Client: The target is a Lar family restriction alleviation protein, and the site mixes greasy leucines and valines with amides and charges of both signs. How can an antibody cover the greasy parts without leaving polar groups buried and unpaired?

The target sequence: MTTRRILLKPNDKIRPCPKCGQNTEFTIHSAQVAEDLCEVWAECKCGHEPDSGDRFEDVFGGVDDGNVQVALSCWNDAFASA

The starting Fv: VH: QVQLQESGPGLVKPSETLSLTCTVSGGSISSSKYLWGWIRQPPGKGLEWIGSIDASGRANYNPSLKSRVTISVDTSKNQFSLKMNSMTAADTAVYYCARRDQNDPDDDYYSLDLNFLYWGQGTLVTVSS VL: QSALTQPPSVSGAPGQRVAISCTGSSANIGSFVDVHWYQQLPRTAPKLLIYGDDERPSGVPDRFSGSQSGTSASLVITGLQPEDEADYFCQSYEYRIRGSVFGTGTKVTVL

Co-folded model of the target and the binder:
């Protein structure tokens, strides 16, 4: 498992965590879940995270800028429904 | 103050390969904090991103050009380069090199700003017989 | 990897307000990435005018302002002046290609 902590400046683009309401502090995770498959996702500082069905799937994984952006995109998609 | 300068031929024959070099002065191309980009502008038209490269040699390309474009970096000369195969009249344009900031993996702070602050003056490349 | 759509031209008299739209998709402006704007005077390189949707670099007058909503962004120039006659380009980013995307450009004419 690979992680990267990120801090965003105040913004209205990342959906607030449904548990604690903050949207600026996340840990980005990359974990291998099968032979040629990694999950990539964002975890709120409070520990809330999307279910495995709402995470990005990537052959290589990692926490580079591209996967940070995809993890945040998946975060927004996971919590778009009211 | 960082300065970027394009160099290379101003005239290329159809079907030949364009080769341009951007020389960086007043700063180091070796830094992991920056990406180095090529952008072009046909006369009287808009800007088109060609591709970008980091100091380690990792490049990303515009999908519409990827099959015929190679960007490379030479850190010992503080330069990065563009090769574009199979040039046609549609490739006549001013070619710019530019620098973009990227996020430092050693820094917790992550910026969503992905802009080009420093540009070369541009070089006109004409594709003609 | 379609370009962002801008009107080809807008015009206004000195002192007036003009607005330039920049329309993209959920793959770029409609994601969480910021929109940037460049001013290009004739026969010069583009100059960063607005970054981070609405921030001005040092030396850019406050009559230039930017905004973003949904899949679109806007650059507004108030108090239009003759030196504002230039081409203006928006820029976004597409994470799927890890690459930048520029707008089609707008020529601002001062009447």
């Amino acid at each position: 498992m690979t992680t990267r902590r990120i801090l965003l400046k105040p913004n209205d683009k990342i959906r607030p965590c449904p548990k604690c309401g903050q949207n600026t502090e996340f840990t980005i995770h990359s974990a291998q879940v099968a032979e040629d498959l990694c999950e990539v996702w964002a975890e709120c500082k409070c520990g809330h995270e999307p279910d495995s069905g709402d995470r990005f799937e990537d052959v290589f994984g990692g926490v580079d800028d591209g996967n940070v952006q995809v993890a945040l995109s998946c975060w927004n998609d996971a919590f778009a429904s009211a | 103050q960082v300065q970027l300068q394009e160099s290379g031929p101003g005239l290329v024959k159809p079907s030949e390969t364009l080769s341009l070099t951007c020389t960086v002065s007043g700063g180091s191309i070796s830094s992991s904090k920056y990406l180095w980009g090529w952008i072009r502008q046909p006369p009287g038209k808009g800007l088109e991103w060609i591709g970008s490269i980091d100091a380690s040699g990792r490049a990303n390309y515009n999908p519409s050009l990827k099959s015929r474009v190679t960007i490379s970096v030479d850190t010992s000369k503080n330069q990065f380069s563009l090769k574009m195969n199979s040039m046609t009249a549609a490739d006549t344009a001013v070619y710019y090199c530019a620098r973009r900031d990227q996020n430092d993996p050693d820094d917790d702070y992550y910026s969503l700003d992905l802009n080009f602050l420093y540009w070369g003056q541009g070089t006109l490349v004409t594709v003609s017989s | 990897q379609s370009a962002l759509t801008q009107p080809p031209s807008v015009s206004g008299a000195p002192g007036q307000r003009v607005a330039i739209s920049c329309t993209g998709s959920s793959a770029n402006i409609g994601s969480f990435v910021d929109v940037h704007w460049y001013q290009q005077l004739p026969r010069t390189a583009p100059k960063l005018l607005i970054y981070g949707d609405d921030e001005r670099p040092s030396g850019v007058p406050d009559r230039f302002s930017g905004s973003q909503s949904g899949t679109s962004a806007s650059l507004v120039i108030t108090g239009l002046q003759p030196e504002d006659e230039a081409d203006y380009f928006c820029q976004s980013y597409e994470y799927r290609i890890r690459g930048s995307v520029f707008g089609t450009g707008t020529k601002v004419t001062v009447l």

Consultant: We can compare each mutant with the incumbent, the best design so far. Every structure and binding effect here is a model's prediction, presumably a reasonable guess, and none is a measurement. H: and L: mark the heavy and light chains, numbered sequentially, and unprefixed residues are the target's.

Client: L:Y95, in CDR-L3, lies against Q69, V70 and S73 on a target helix. What does L:Y95W do?

Consultant: Predicted binding is essentially unchanged, so the starting design stays. Tryptophan covers the same residues and hydrogen-bonds to S73, but the larger ring seems to offer no net advantage.

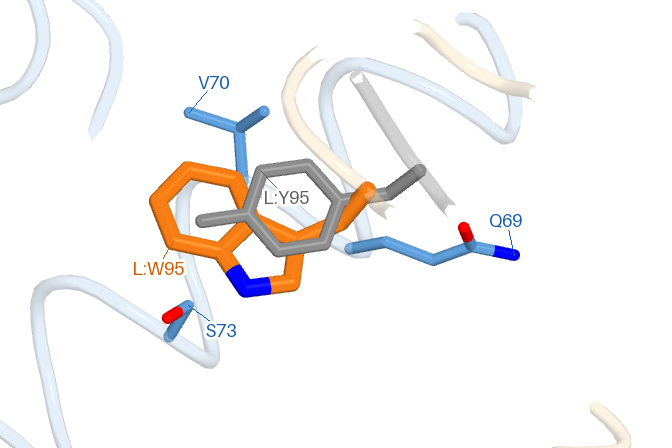
L:Y95W beside Q69, V70 and S73, with the old side chain gray, the new one orange and target residues blue. Dashes in these pictures mark polar contacts in a single prediction; the text goes by what most predictions agree on, which may be fewer bonds.

Client: And L:V33A, in CDR-L1? The valine's backbone hydrogen-bonds to K13.

Consultant: Computed binding goes up, making this the incumbent. Alanine only grazes K13, while H:R58 gains contact with F60 and H:Y110 with Q69. Perhaps the smaller side chain lets neighboring loops settle.

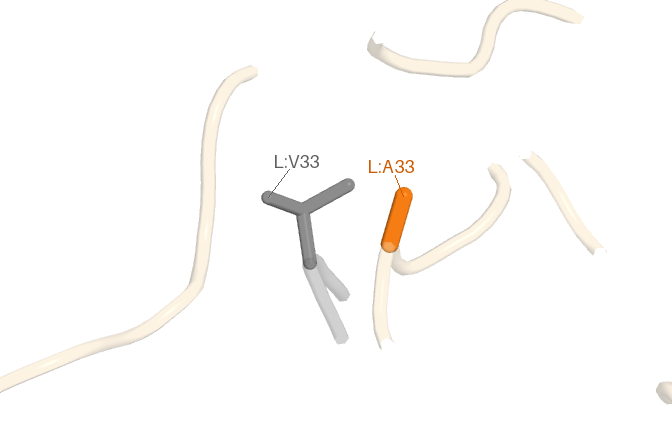
L:V33A, with no target residue near enough to draw.

Client: What about H:D104W with L:R96I? The CDR-H3 aspartate brushes R4, and the CDR-L3 arginine forms a salt bridge with D77.

Consultant: The pair scores below the incumbent. Neither new residue holds a steady contact, and H:N103 and H:Y110 lose hydrogen bonds to D65. Either mutation could be responsible.

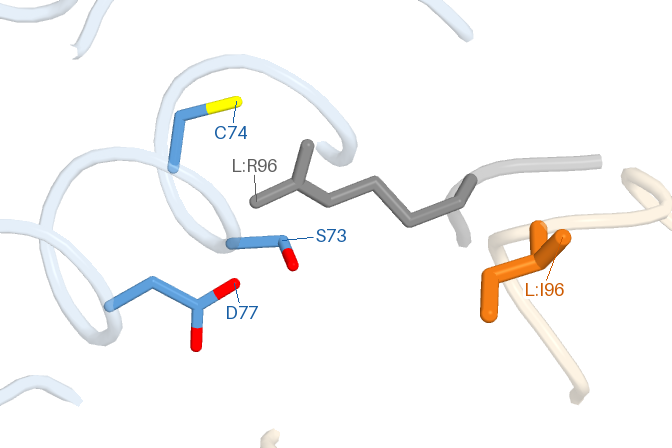
L:R96I near S73, C74 and D77.

Client: H:D108, in CDR-H3, now just skims L7 on a target strand. How does H:D108P fare?

Consultant: It brings a predicted gain and is kept. Proline makes a backbone-to-backbone hydrogen bond with L7, necessarily through its carbonyl, and H:Y110 gains packing on R4. The ring may stiffen the loop in a shape suited to that strand.

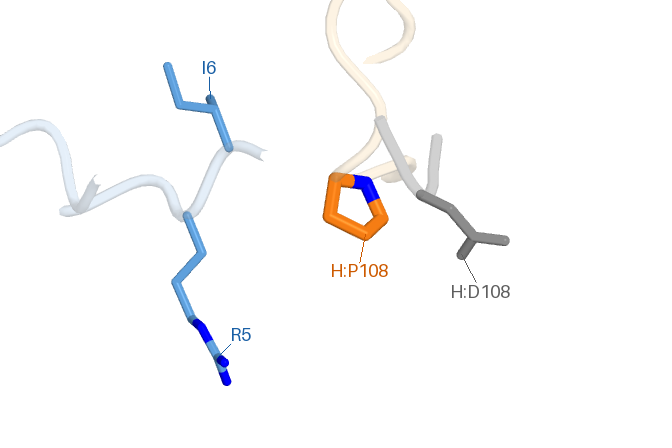
H:D108P near R5 and I6, with the old binder laid onto the new pose.

Client: Suppose we combine H:L112Y and L:F32N. The leucine rests on L8, and the phenylalanine spans K13, I14, Q69, L72 and S73.

Consultant: Predicted binding is far weaker. Tyrosine packs on I14 and Q69 instead, and asparagine hardly reaches K13 and N76. Losing the broad phenyl surface is a plausible cause, though the two changes cannot be separated.

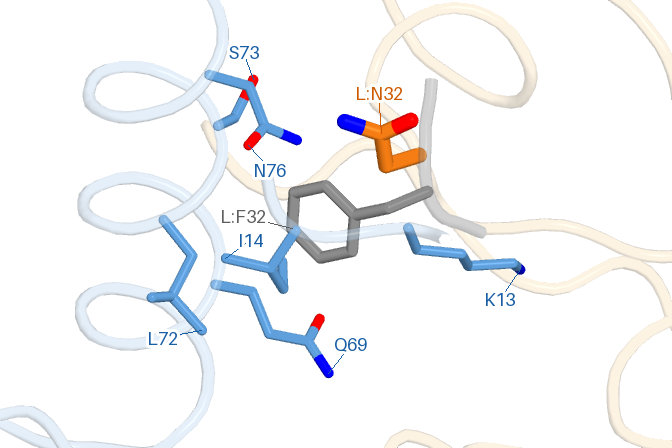
L:F32N among K13, I14, Q69, L72, S73 and N76.

Client: How about H:N103Y with H:Y110N, both in CDR-H3? The asparagine hydrogen-bonds to D65. The tyrosine packs against R4, I6, L8, D65 and V68, pairs backbones with L7, and hydrogen-bonds to D65 and Q69.

Consultant: Computed binding drops steeply, and the model cannot place the antibody with confidence. New contacts therefore cannot be read, but disturbing both residues probably removes the loop's anchorage.

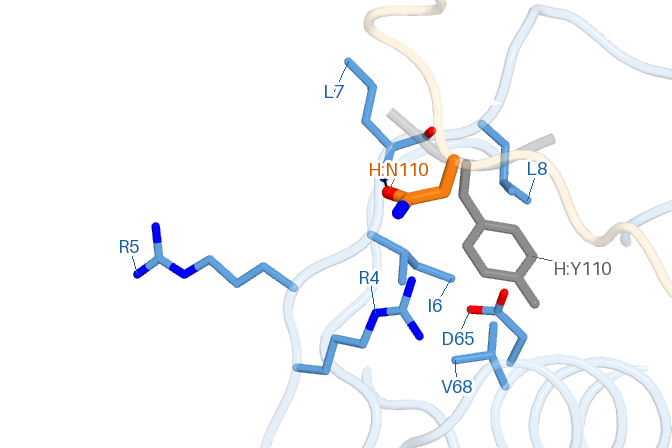
H:Y110N with target residues R4 through L8, D65 and V68.

Client: L:Y93, in CDR-L3, makes only glancing contact with Q69. What of L:Y93L?

Consultant: It scores about level, and the incumbent stays. Leucine touches Q69 just as lightly, suggesting that the ring contributes little in this design.

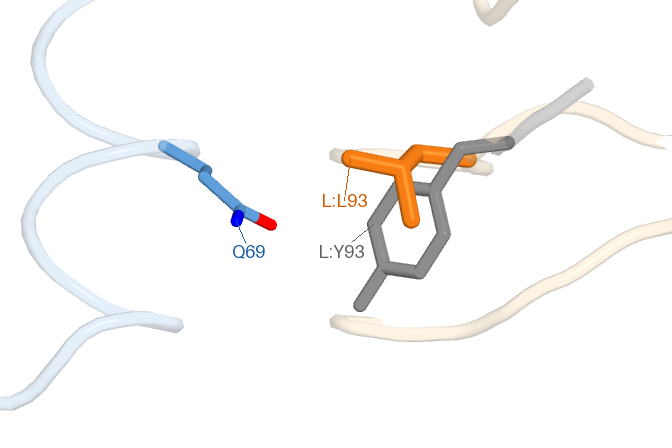
L:Y93L beside Q69.

Client: Consider H:A55S with H:Y109D. The CDR-H2 alanine has no stable contact, while the CDR-H3 tyrosine leans on L7.

Consultant: Predicted binding is stronger, and both mutations carry forward. Serine stays clear of the target and aspartate scarcely meets L7, so the contacts do not explain the gain or assign the credit.

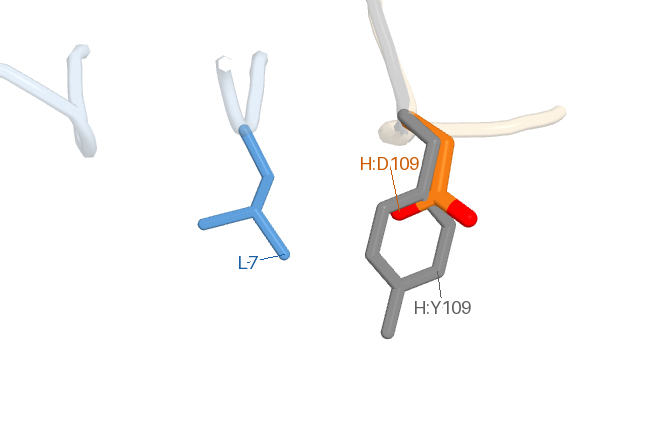
H:Y109D beside L7.

Client: What does H:Y110K do alone? That tyrosine still bridges the R4 to L8 stretch and the helix bearing D65, V68 and Q69.

Consultant: The result is a predicted loss. Lysine finds no lasting contact, the pose shifts, and H:N103, H:P108 and H:L112 lose their holds on D65, L7 and L8. A flexible, charged chain apparently cannot replace a ring that packs and hydrogen-bonds at once.

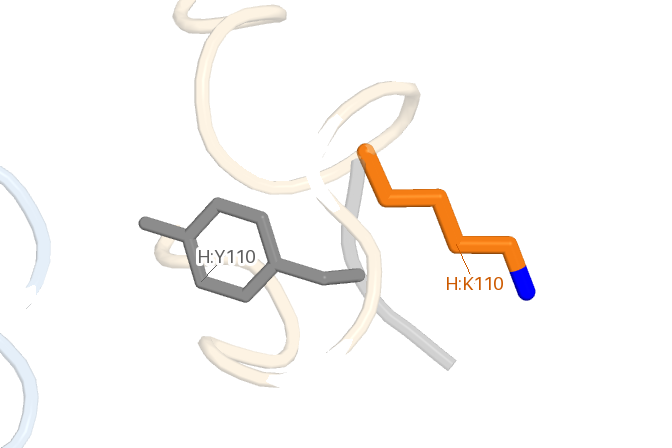
H:Y110K, with the old binder laid onto the new pose and no target residue near enough to draw.

Client: And H:N103D? The asparagine bonds to D65 through both backbone and side chain.

Consultant: It scores far below the incumbent. Aspartate forms a salt bridge with K9 instead, and H:D54 ends up near the like-charged D64. Its carboxylate cannot donate a hydrogen bond as the amide does, which likely costs the hold on D65.

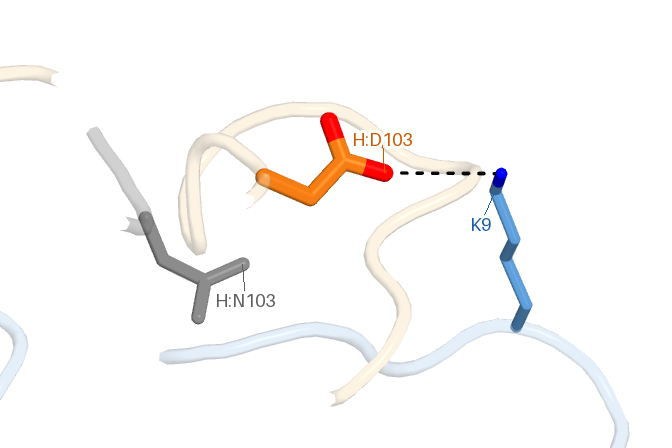
H:N103D beside K9, with the old binder laid onto the new pose.

Client: What if H:N103P replaces that same D65 partner?

Consultant: Predicted binding is greatly reduced. Proline packs on Q69, H:P108 loses its L7 bond, and H:Y110 leaves R4 and I6. Proline has neither a backbone NH nor a side-chain donor, so the missing bonds to D65 may again be the cause.

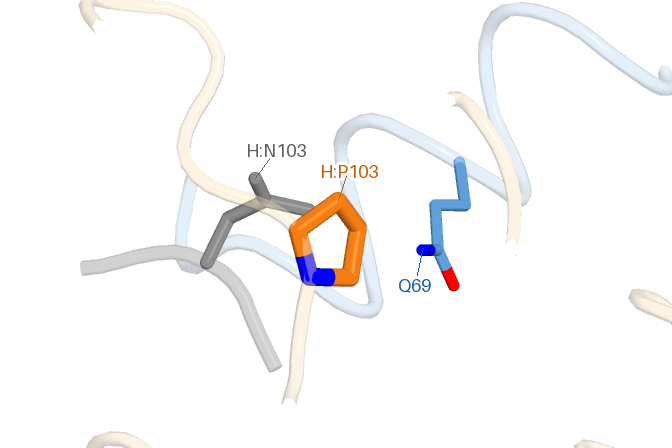
H:N103P beside Q69, with the old binder laid onto the new pose.

Client: Next door, H:Q102 lightly touches D65. What happens with H:Q102Y?

Consultant: Computed binding goes down sharply. Tyrosine packs on D65, but the pose moves, breaking the backbone bonds from H:N103 to D65 and from H:P108 to L7. The ring may be too bulky here.

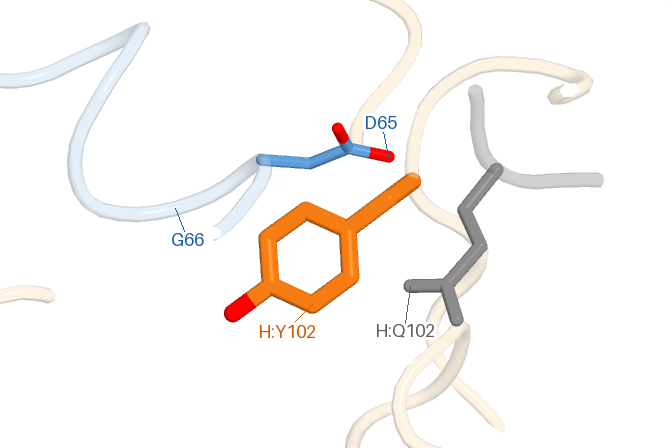
H:Q102Y beside D65 and G66.

Client: Take H:D109G with L:Y95S. The aspartate grazes L7, and the tyrosine now packs on Q69 and S73, hydrogen-bonding to the latter.

Consultant: Predicted binding holds about steady, so neither is adopted. Glycine still grazes L7, serine contacts Q69 and V70 and keeps the S73 bond, and L:Y93 engages Q69. Both positions look tolerant, unless the effects cancel.

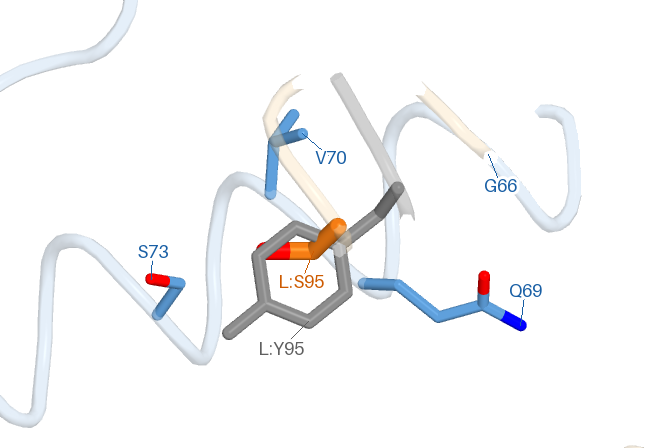
L:Y95S with G66, Q69, V70 and S73.

Client: What about H:N103L with L:D53N? Besides the asparagine's bonds to D65, this involves a salt bridge from CDR-L2 to K13.

Consultant: There is a large predicted loss. Leucine barely reaches D65, L:N53 has no steady partner, and the H:P108 bond to L7 disappears. That fits the other H:N103 mutants, so the salt bridge's own worth remains unclear.

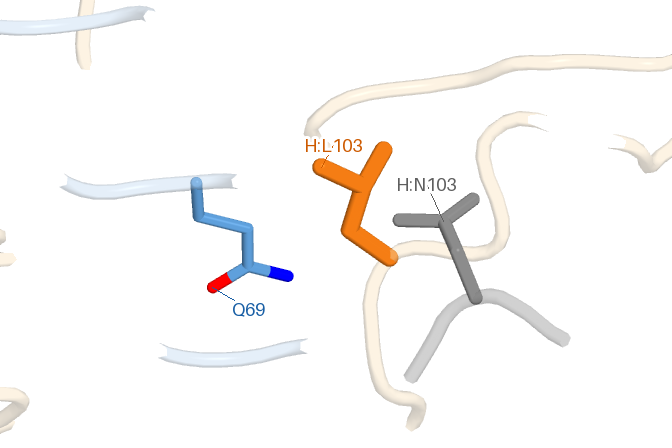
H:N103L near Q69, with the old binder laid onto the new pose.

Client: H:L112, in CDR-H3, packs against L8. How does its isomer fare in H:L112I?

Consultant: Predicted binding is weaker. Isoleucine only brushes L8 and K13. Branching closer to the backbone probably spoils the fit, so shape seems to matter as well as greasiness.

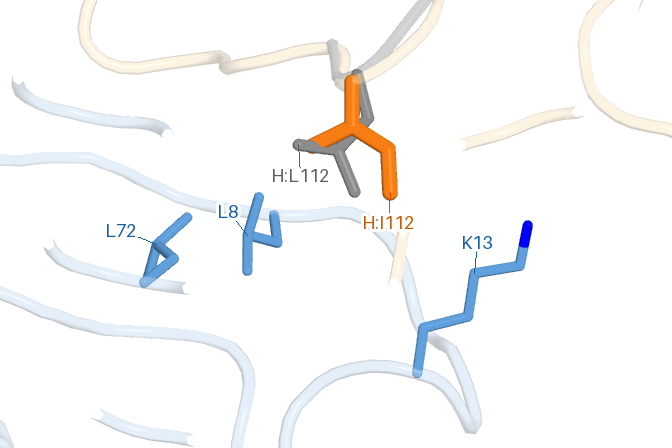
H:L112I near L8, K13 and L72.

Client: And H:L112I together with L:A33Y? The incumbent has leucine on L8 and alanine just touching K13.

Consultant: This also scores below the incumbent. Isoleucine again sits loosely, while the tyrosine packs on Q69 and H:Y110 loses its hydrogen bond there. The added ring fails to offset a mutation already unfavorable alone.

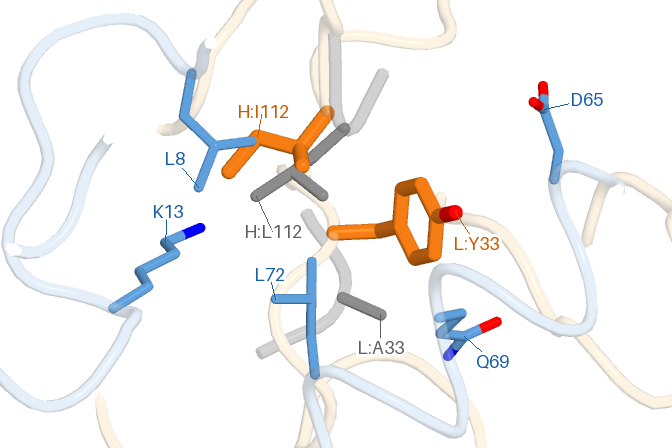
H:L112I and L:A33Y with L8, K13, D65, Q69 and L72.

Client: H:D104 has only a faint contact with R4. What does H:D104T do?

Consultant: Computed binding falls a long way. Threonine skims D65, and the backbone bonds of H:N103 and H:P108 to the target are lost. Since the mutant carrying tryptophan here also lost bonds to D65, aspartate may support the loop's shape.

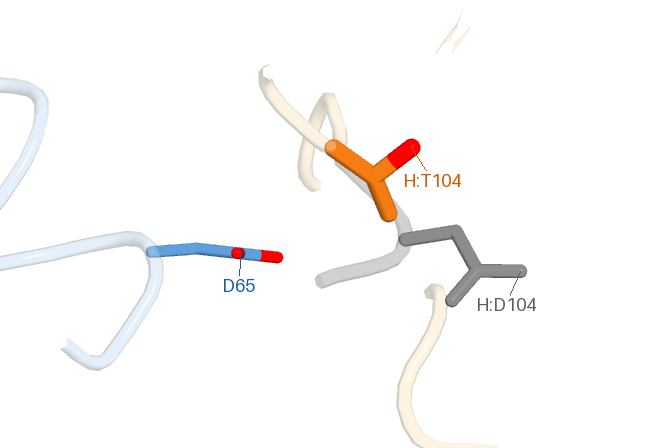
H:D104T near D65, with the old binder laid onto the new pose.

Client: How about H:Q102I with H:L114F? These CDR-H3 residues lightly touch D65 and Q69, respectively.

Consultant: Predicted binding is improved, and this becomes the incumbent. Isoleucine packs on D65 and phenylalanine on Q69. H:R58 gains a salt bridge with D64, and L:Y93 hydrogen-bonds to Q69 as H:Y110 gives up its own bond there. Closer packing without tyrosine's bulk at H:102 may help, but neither mutation is isolated.

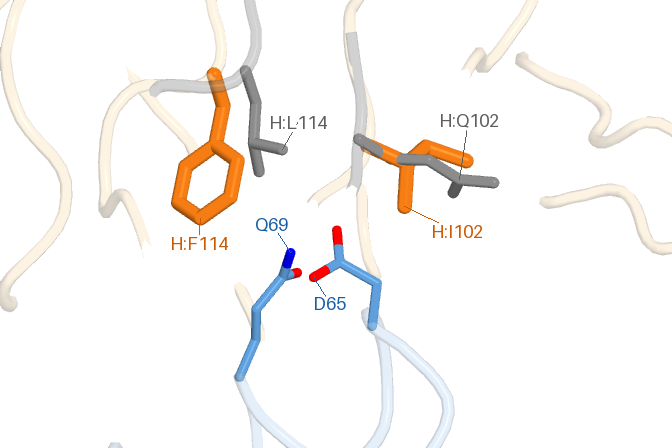
H:L114F and H:Q102I with D65 and Q69.

Client: Which design comes out best overall?

Consultant: That one, carrying H:A55S, H:Q102I, H:D108P, H:Y109D, H:L114F and L:V33A. It scores far above the start, with a confidently predicted interface, though real binding remains unknown.

Its sequence: VH: QVQLQESGPGLVKPSETLSLTCTVSGGSISSSKYLWGWIRQPPGKGLEWIGSIDSSGRANYNPSLKSRVTISVDTSKNQFSLKMNSMTAADTAVYYCARRDINDPDDPDYSLDFNFLYWGQGTLVTVSS VL: QSALTQPPSVSGAPGQRVAISCTGSSANIGSFADVHWYQQLPRTAPKLLIYGDDERPSGVPDRFSGSQSGTSASLVITGLQPEDEADYFCQSYEYRIRGSVFGTGTKVTVL

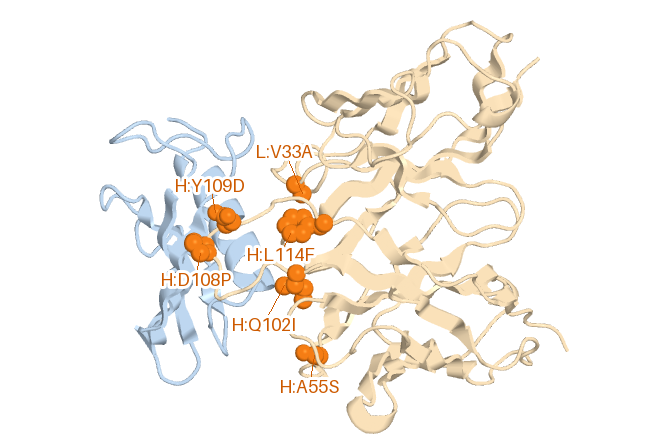
The final complex, with the target pale blue, the binder pale orange and side chains that differ from the start as orange spheres.

Client: So what does this target want from a binder?

Consultant: The predictions favor a CDR-H3 that links the strand around L7 to the helix starting at D65. That means tyrosine at H:110 for packing and hydrogen bonding, proline at H:108 against the strand, and leucine at H:112 on L8. Keep H:N103 and H:D104, which appear to support this arrangement even though neither is a main contact in the final model.

Around that core, they favor the pairing of H:I102 on D65 with H:F114 on Q69, a small residue at L:33, and probably the ring of L:F32 across I14, Q69 and S73. The best model also pairs K13 with L:D34 and L:D53, D64 with H:R58, and N67 with L:R98, although no mutant isolates those contacts. L:95 and H:109 appear more forgiving.

Avoid tyrosine at H:102, lysine at H:110 and isoleucine at H:112. Above all, the predictions argue against gaining a new contact or salt bridge at the expense of the loop's hold on L7 and D65.